The target was a putative toxin-antitoxin system toxin component of the PIN family, from bacteria.

Target sequence: MKKKLKKQGNSKIVKVVIDTNVLVSGLLTPNGNSAKIISLLLNEKIKILYDNRILEEYKEVLSRDRFGFNYEYIDALIEFIKQDGIFILAEPIADRIKDENDKKFLEVARSGDAKYLITGNKAHFPEEKIIVNPTGFLESL

Starting minibinder sequence: QNKEKKKYREFLRVFLLIFFYFQLGFFANDEDFEEFLKEYEEEFDSEILELLKELFEFEKKEKKKKKQ

Backbone model:
């Protein structure tokens, strides 16, 4: 695997929250930008922030039969995130967003001081500098 | 212990990397995989290394079952 990112020091590893649709896209399209983000996570170039609500959504969505994902790899991915990522005890937000189910990502991003929340659908979130799509995230590196 | 958790995390990471690199076509032949695995020979004992080799063989077998 070719590296596209410059090496960063441990104190400056970029902390991100990753919307579920980015993981779905990355597993469906191995050559796409979302897959590159998963590769960055596996190569320890970014740190993922999470809470239990986010992990539960990852497990539920990625396990849907219509995607055809190998369950062993989904289980390994979830467990890797638990082992490598940073658990955040998130505080509720008052922001109104289009889908209340998406609040947890913004809550974790703000409470954990994430540099970015990476999502395939920026329109579901407030207009903020930390909200980026996969292409925008990769360009910021 | 911290060493056990770090070793388990590294195993999960390499397991997932084998999957992703296989899907990307990074392993054109067994030599490519053996070269990849060399980077981890000092991190894992022989039992873990054999398990990772078995995972690679499993993925090759599954690819043959699926048409290209």
């Amino acid at each position: 695997m070719k590296k596209k990112l410059k090496k960063q020091g441990n104190s400056k590893i970029v902390k991100v929250v990753i919307d579920t649709n980015v993981l779905v896209s990355g597993l469906l399209t191995p050559n796409g930008n979302s897959a590159k983000i998963i590769s960055l996570l596996l190569n320890e170039k970014i740190k993922i922030l999470y809470d239990n609500r986010i992990l539960e959504e990852y497990k539920e969505v990625l396990s849907r039969d219509r995607f055809g994902f190998n369950y062993e790899y989904i289980d390994a991915l979830i467990e890797f995130i638990k082992q490598d990522g940073i658990f955040i005890l998130a505080e509720p937000i008052a922001d109104r967003i289009k889908d209340e189910n998406d609040k947890k990502f913004l809550e974790v991003a703000r409470s954990g001081d994430a540099k970015y929340l990476i999502t395939g659908n920026k329109a579901h979130f407030p207009e903020e500098k930390i909200i980026v799509n996969p292409t925008g995230f990769l360009e910021s590196l | 212990q911290n060493k056990e958790k770090k070793k388990y995390r590294e195993f999960l990471r390499v397991f997932l990397l084998i999957f992703f690199y296989f899907q990307l076509g990074f392993f054109a032949n067994d030599e490519d995989f053996e070269e990849f695995l060399k980077e981890y020979e000092e991190e894992f004992d022989s039992e873990i290394l054999e398990l990772l080799k078995e995972l690679f063989e499993f993925e090759k077998k599954e690819k043959k079952k699926k048409k290209q």

All structures and binding outcomes described here were computed, and none was measured experimentally.

## Round 1

With Lys5Gln + Phe15Tyr + Phe26Ile installed, the binder was predicted to be superior to the starting design. In the binder's first helix, Tyr15 retained the phenylalanine's contacts with target Tyr73 and Ala76 and added a hydrogen bond to Glu72. Position 5 only grazed target Gln83 before and after, and loop position 26 had no persistent contact in either form. The new hydroxyl was a plausible source of the gain, although it was not tested alone. This variant became the baseline.

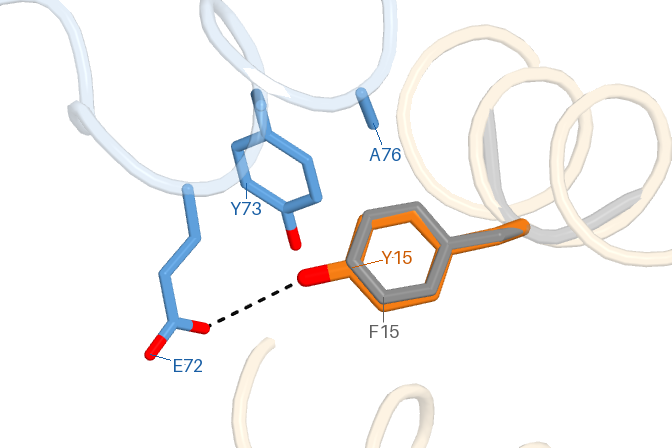
Phe15Tyr beside target Glu72, Tyr73 and Ala76, with the old side chain in gray, the new one in orange and target residues in blue. These views use one predicted model apiece and draw its polar contacts as dashes; the discussion ignores those that don't recur across predictions.

## Round 2

The predicted outcome for Arg13Val + Tyr15Phe + Glu59Gln, relative to the baseline, was a large loss. No reliable bound structure emerged. Binder Arg13, in the first helix, had formed a salt bridge with target Glu44, donated a hydrogen bond to the Leu42 backbone and lain against Phe80. Valine offers neither that charge nor that reach. The other mutations removed the hydroxyl that bonded to target Glu72 and neutralized a third-helix residue that bonded to Tyr73. Their individual effects could not be separated, and none was kept.

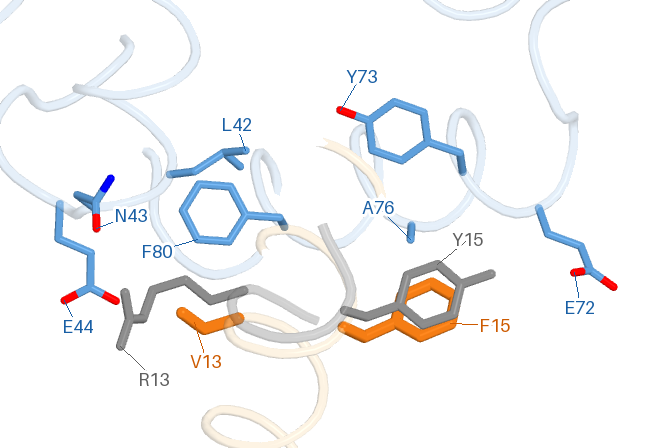
Arg13Val and Tyr15Phe with target Leu42, Glu44, Glu72, Tyr73 and Phe80.

## Round 3

The Arg9Ala + Leu55Ser variant was expected to bind more weakly than the baseline. Binder Arg9 had paired with target Glu44 and Asp84 while resting against Phe80 and Gln83. Alanine gave up the salt bridges and only brushed the latter residues. In the binder's third helix, Ser55 kept little of the leucine's contact with target Tyr73. Lost charge pairing, reduced nonpolar contact or both could have accounted for the decline, and the baseline stood.

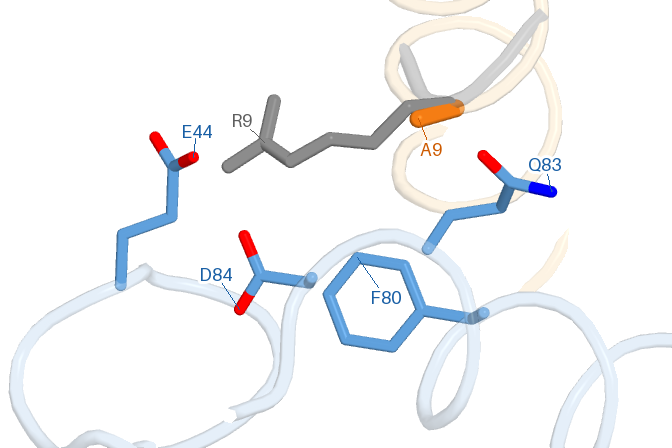
Arg9Ala with target Glu44, Phe80, Gln83 and Asp84.

## Round 4

When Leu16Asp was made, the binder was predicted to bind far worse, and it could not be placed on the target with confidence. Leu16, midway along the binder's first helix, had occupied a hydrophobic patch formed by target Leu42, Ala76, Leu77 and Phe80. Aspartate would bring a charge onto this surface with no partner to compensate for stripping away its water. This single mutation marked Leu16 as a likely anchor and was discarded.

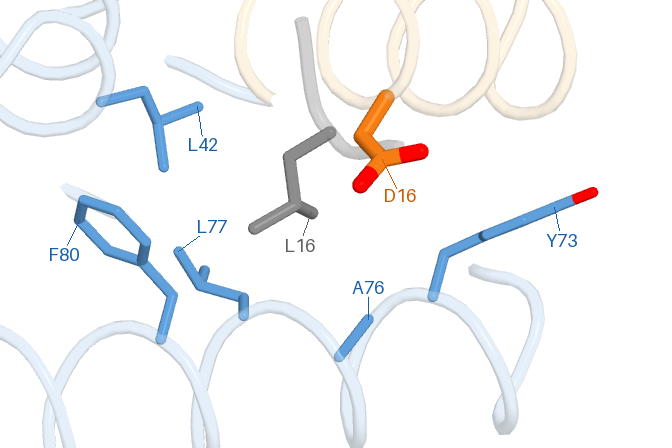
Leu16Asp among target Leu42, Tyr73, Ala76, Leu77 and Phe80.

## Round 5

The Leu12Pro + Phe20Leu pair severely compromised predicted affinity, leaving no dependable model of the complex. Binder Leu12 had sat against target Ala76, Glu79 and Phe80, while Phe20, farther along the same helix, had reached Leu27 and Ile38. Proline lacks the backbone amide hydrogen that a helix needs and may have distorted the main binding element. Leucine at position 20 also reduced nonpolar bulk, so this round could not assign the loss to either mutation. Neither was retained.

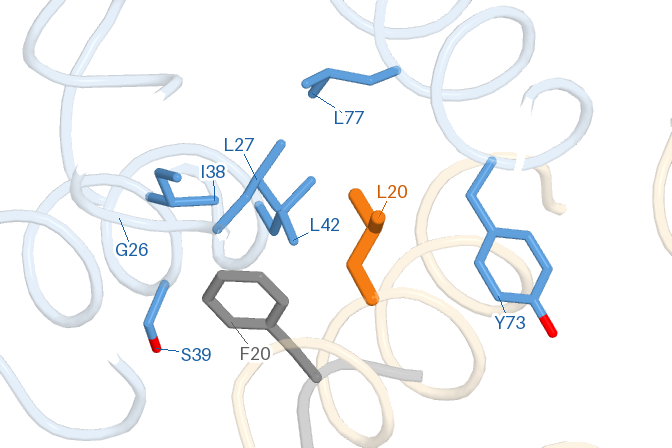
Phe20Leu with target Leu27, Ile38, Ser39 and Leu42.

## Round 6

With Tyr8Lys + Arg13Lys installed, the binder was predicted to be greatly inferior, and no credible binding arrangement was found. Tyr8, early in the binder's first helix, had laid its ring against target Glu79 and Gln83. Lysine could in principle pair with that glutamate, but it lacks a broad, flat surface. At binder position 13, lysine preserved the charge facing target Glu44 while removing the guanidinium group, which can donate hydrogen bonds in several directions. Either change may have contributed, and the baseline was unchanged.

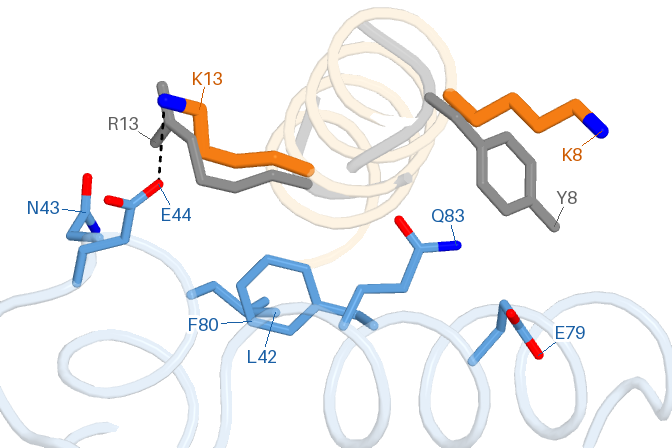
Tyr8Lys and Arg13Lys with target Leu42, Glu44, Glu79, Phe80 and Gln83.

## Round 7

For Tyr15Trp + Phe19Val + Tyr21Leu, the computed outcome against the baseline was a large loss. The bound orientation became uncertain. In the binder's first helix, Tyr15 and Phe19 had both contacted target Tyr73, with Tyr15 also bonding to Glu72, and Tyr21 had formed a hydrogen bond to Asn43. The mutations removed both hydroxyls, enlarged position 15 and shrank position 19. Crowding or lost polar contacts were possible causes, but neither was isolated. The set was dropped.

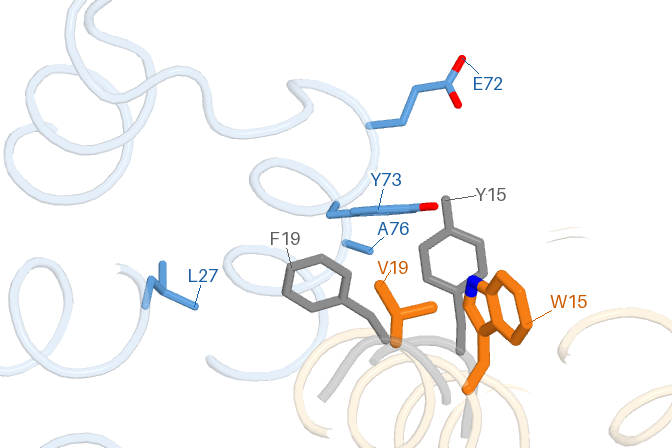
Tyr15Trp and Phe19Val with target Leu27, Glu72, Tyr73 and Ala76.

## Round 8

The Arg13Lys variant was expected to bind less tightly than the baseline. Lysine maintained the salt bridge to target Glu44 and the contact with Phe80, but it no longer nestled against Leu42 and Glu44 or bonded to the Leu42 backbone. Binder Arg9 also lost its salt bridge to Glu44. In this background, preserving the charge was apparently insufficient to hold the surrounding contacts, and Arg13 stayed. The decline was milder than in round 6, suggesting that Tyr8Lys had added to that loss.

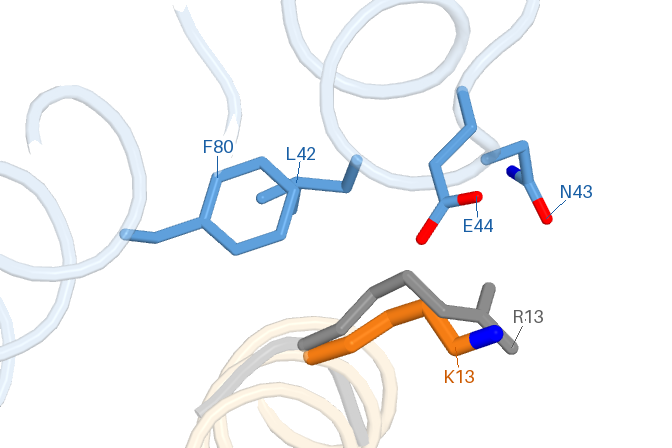
Arg13Lys with target Leu42, Asn43, Glu44 and Phe80.

## Round 9

When Arg9Lys + Leu24Gln was introduced, the binder was predicted to bind better. Lys9 preserved the salt bridges to target Glu44 and Asp84 and the contacts with Phe80 and Gln83, although it lay near the like-charged Lys47. At the far end of the binder's first helix, Leu24 had rested on target loop residues Pro30 and Asn31. Gln24 stayed against Pro30 and added a hydrogen bond to the Asn31 backbone, suggesting that an amide suited this loop.

Nearby, binder Phe20 exchanged contact with target Leu27 for Ser39, and Gln23 lost touch with Pro30. The gain belonged to the pair of mutations, and both entered the baseline.

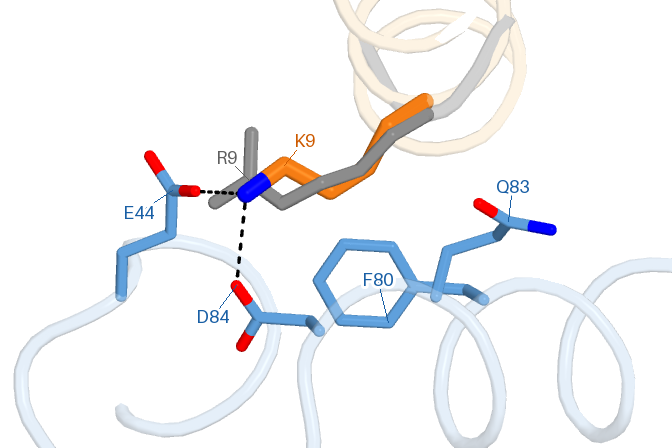
Arg9Lys with target Glu44, Phe80, Gln83 and Asp84.

## Round 10

The Phe19Leu mutation boosted predicted affinity for the target. Leucine lay against target Tyr73, as phenylalanine had, so an aromatic ring was unnecessary for that contact. Binder Phe20 regained its contact with target Leu27, while Tyr8 lost its contact with Gln83. The smaller side chain may have allowed the helix to settle more favorably, though the contacts did not establish a clear cause. Leu19 was carried forward.

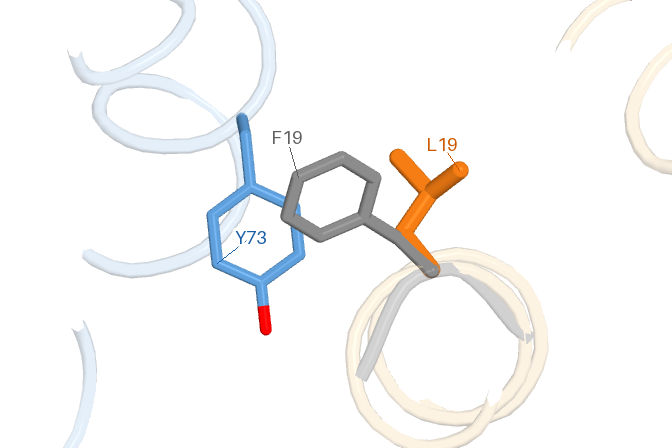
Phe19Leu beside target Tyr73.

## Round 11

With Leu12Ala + Arg13Lys + Gln23Ser installed, the binder was predicted to be much poorer than the baseline. Ala12 made no lasting contact where leucine had covered target Ala76, Glu79 and Phe80. Lys13 remained against target Leu42, Glu44 and Phe80 but formed neither the salt bridge nor the backbone hydrogen bond. Ser23 lost the glutamine's bond to the target Leu27 backbone and merely skimmed Pro30.

Binder Gln5 also lost a hydrogen bond to target Gln83, and Lys9 left Phe80. New contacts from binder Leu17 to target Asn43 and from Tyr21 to Ser39 evidently did not compensate. Shortening side chains at several points along the helix probably caused the loss, and the variant was set aside.

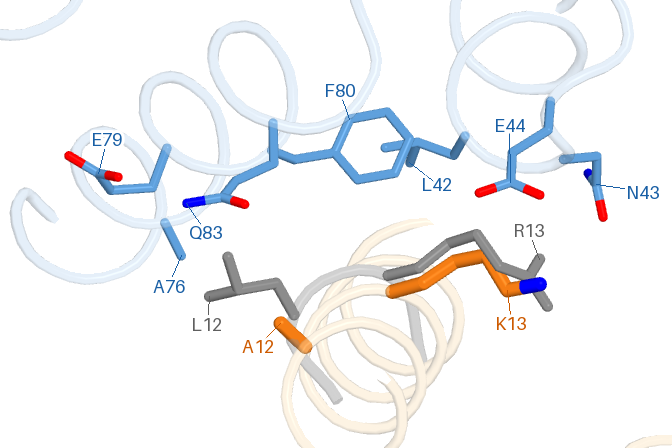
Leu12Ala and Arg13Lys with target Leu42, Glu44, Ala76, Glu79 and Phe80.

## Round 12

The modelled outcome for Arg13Ala + Leu16Gln was a large loss relative to the baseline. No trustworthy complex was obtained. Alanine removed the binder's charged link from position 13 to target Glu44. Glutamine put a polar amide where Leu16 had met target Leu42, Tyr73, Ala76, Leu77 and Phe80. The result agreed with the apparent need for a nonpolar residue seen in round 4, although both mutations may have mattered here. Neither was adopted.

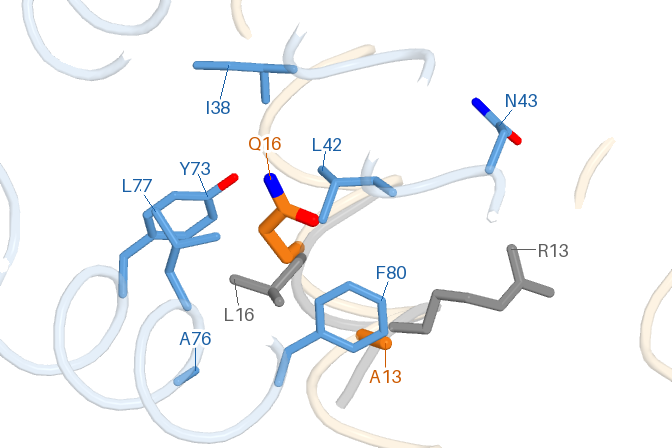
Arg13Ala and Leu16Gln, laid onto the earlier design's pose, with target Leu42, Tyr73, Ala76, Leu77 and Phe80.

## Round 13

The Phe20Leu variant was expected to bind about as tightly as the baseline. Binder Phe20 had spanned target Leu27, Ala35, Ile38, Ser39 and Leu42, whereas leucine retained only Ser39. Binder Gln23 gained contact with target Pro30, Gln24 moved its hydrogen bond from the Asn31 backbone to that of Pro30, and Gln5 lost its bond to Gln83. These shifts did not readily explain why so much contact was dispensable. The tolerance pointed to Leu12Pro as the likelier problem in round 5, although the baseline had since changed. Phe20 was kept.

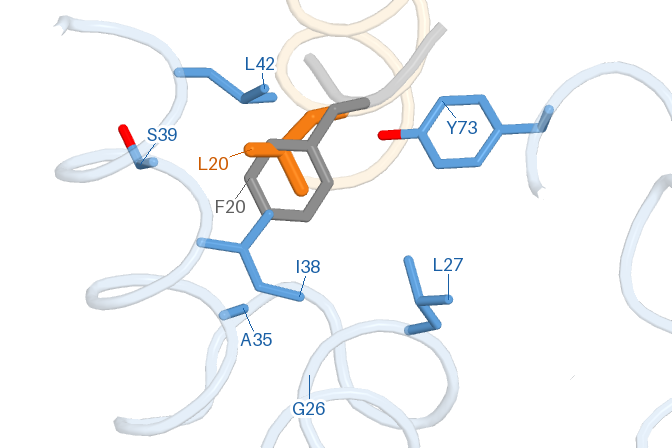
Phe20Leu with target Leu27, Ala35, Ile38, Ser39 and Leu42.

## Round 14

When Arg13Lys + Leu19Val was made, the binder was predicted to bind about equally well. Lys13 lost the hydrogen bond to the target Leu42 backbone but held the Glu44 salt bridge and remained against Leu42, Glu44 and Phe80. Val19 still touched target Tyr73, suggesting that a small aliphatic side chain could serve there. With no advantage predicted, the baseline stood.

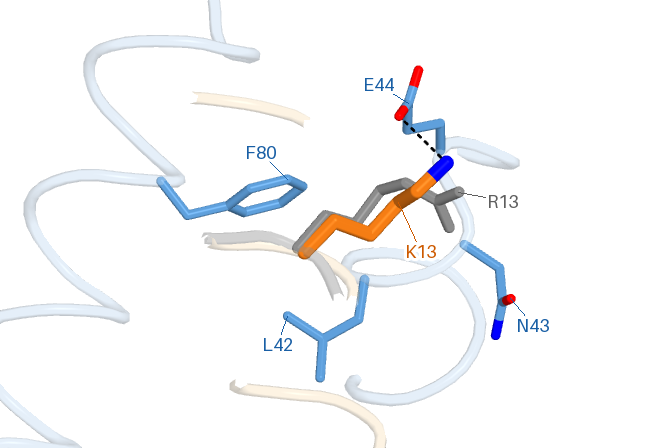
Arg13Lys with target Leu42, Asn43, Glu44 and Phe80.

## Round 15

The Arg13Lys mutation alone left predicted affinity essentially intact. Lysine again kept the arginine's contacts except for the bond to the target Leu42 backbone. Binder Tyr8 gained contact with target Gln83 and Leu17 with Asn43, while Gln5 lost its hydrogen bond to Gln83. Unlike in round 8, Lys13 stayed against target Leu42, and binder position 9 kept its salt bridge to Glu44. Tolerance for lysine therefore appeared to depend on the surrounding sequence. Arg13 remained in the baseline.

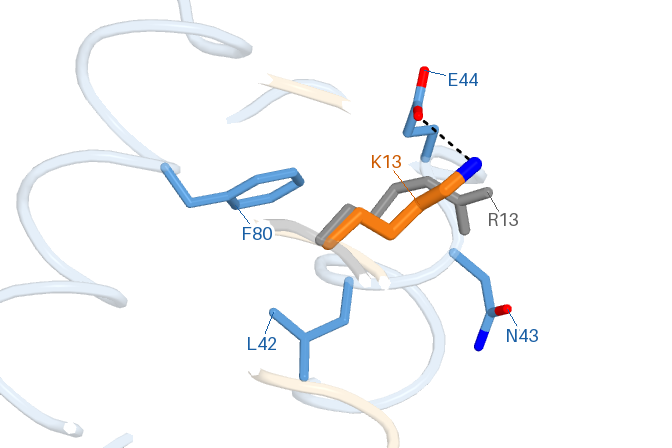
Arg13Lys beside target Leu42, Glu44 and Phe80.

## Round 16

With Phe20Thr + Gln24Arg installed, the binder was predicted to be inferior to the baseline. Thr20 formed a hydrogen bond to target Tyr73 but abandoned the largely nonpolar surface around Leu27, Ile38 and Leu42. Arg24 stayed against target Pro30 and replaced the glutamine's bonds to Asn31 with bonds to the Pro30 backbone and Ser39. Binder Leu16 also lost its backbone hydrogen bond to Tyr73. Because Leu20 had been tolerated with little contact, the loss may have reflected threonine's polarity, its weaker preference for helices or the change at position 24. The pair was not kept.

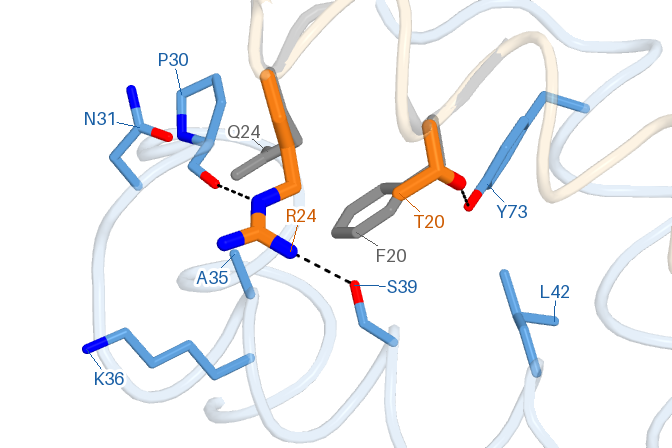
Phe20Thr and Gln24Arg with target Pro30, Asn31, Ser39, Leu42 and Tyr73.

## Best design and target preferences

The best design came from round 10 and carried Lys5Gln + Arg9Lys + Phe15Tyr + Phe19Leu + Leu24Gln + Phe26Ile. It had a confidently modelled interface and was predicted to bind far better than the starting design.

Final sequence: QNKEQKKYKEFLRVYLLILFYFQQGIFANDEDFEEFLKEYEEEFDSEILELLKELFEFEKKEKKKKKQ

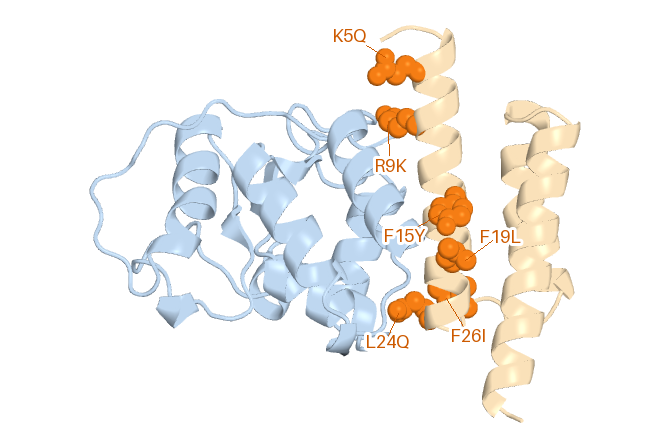
The final complex, with the target in pale blue, the binder in pale orange and side chains that differ from the start as orange spheres.

The predictions favored a continuous helix presenting nonpolar side chains to target Leu42, Tyr73, Ala76, Leu77 and Phe80. Binder Leu16 was the clearest anchor, and Leu12 appeared to support it. Position 19 did better with leucine than with phenylalanine against target Tyr73 and also tolerated valine in the later baseline. Position 20 accepted phenylalanine or leucine.

Beside this core, the models favored long, positively charged residues at binder positions 9 and 13, facing target Glu44 and Asp84. Lysine served at position 9, while arginine was the more dependable choice at 13. Toward the other end of the helix, Gln23 and Gln24 bonded to the target backbone at Leu27 and Asn31, and Tyr21 bonded to Asn43. Tyr8 and Tyr15 supplied flanking contacts, although the bond from Tyr15 to target Glu72 was absent from the final model.

The predictions argued most directly against burying a charge at binder position 16. With less certainty, because the mutations came in combinations, they also disfavored proline within the binding helix, short side chains at positions 9, 12 and 13, lysine at 8, and polar replacements at 16 or 20.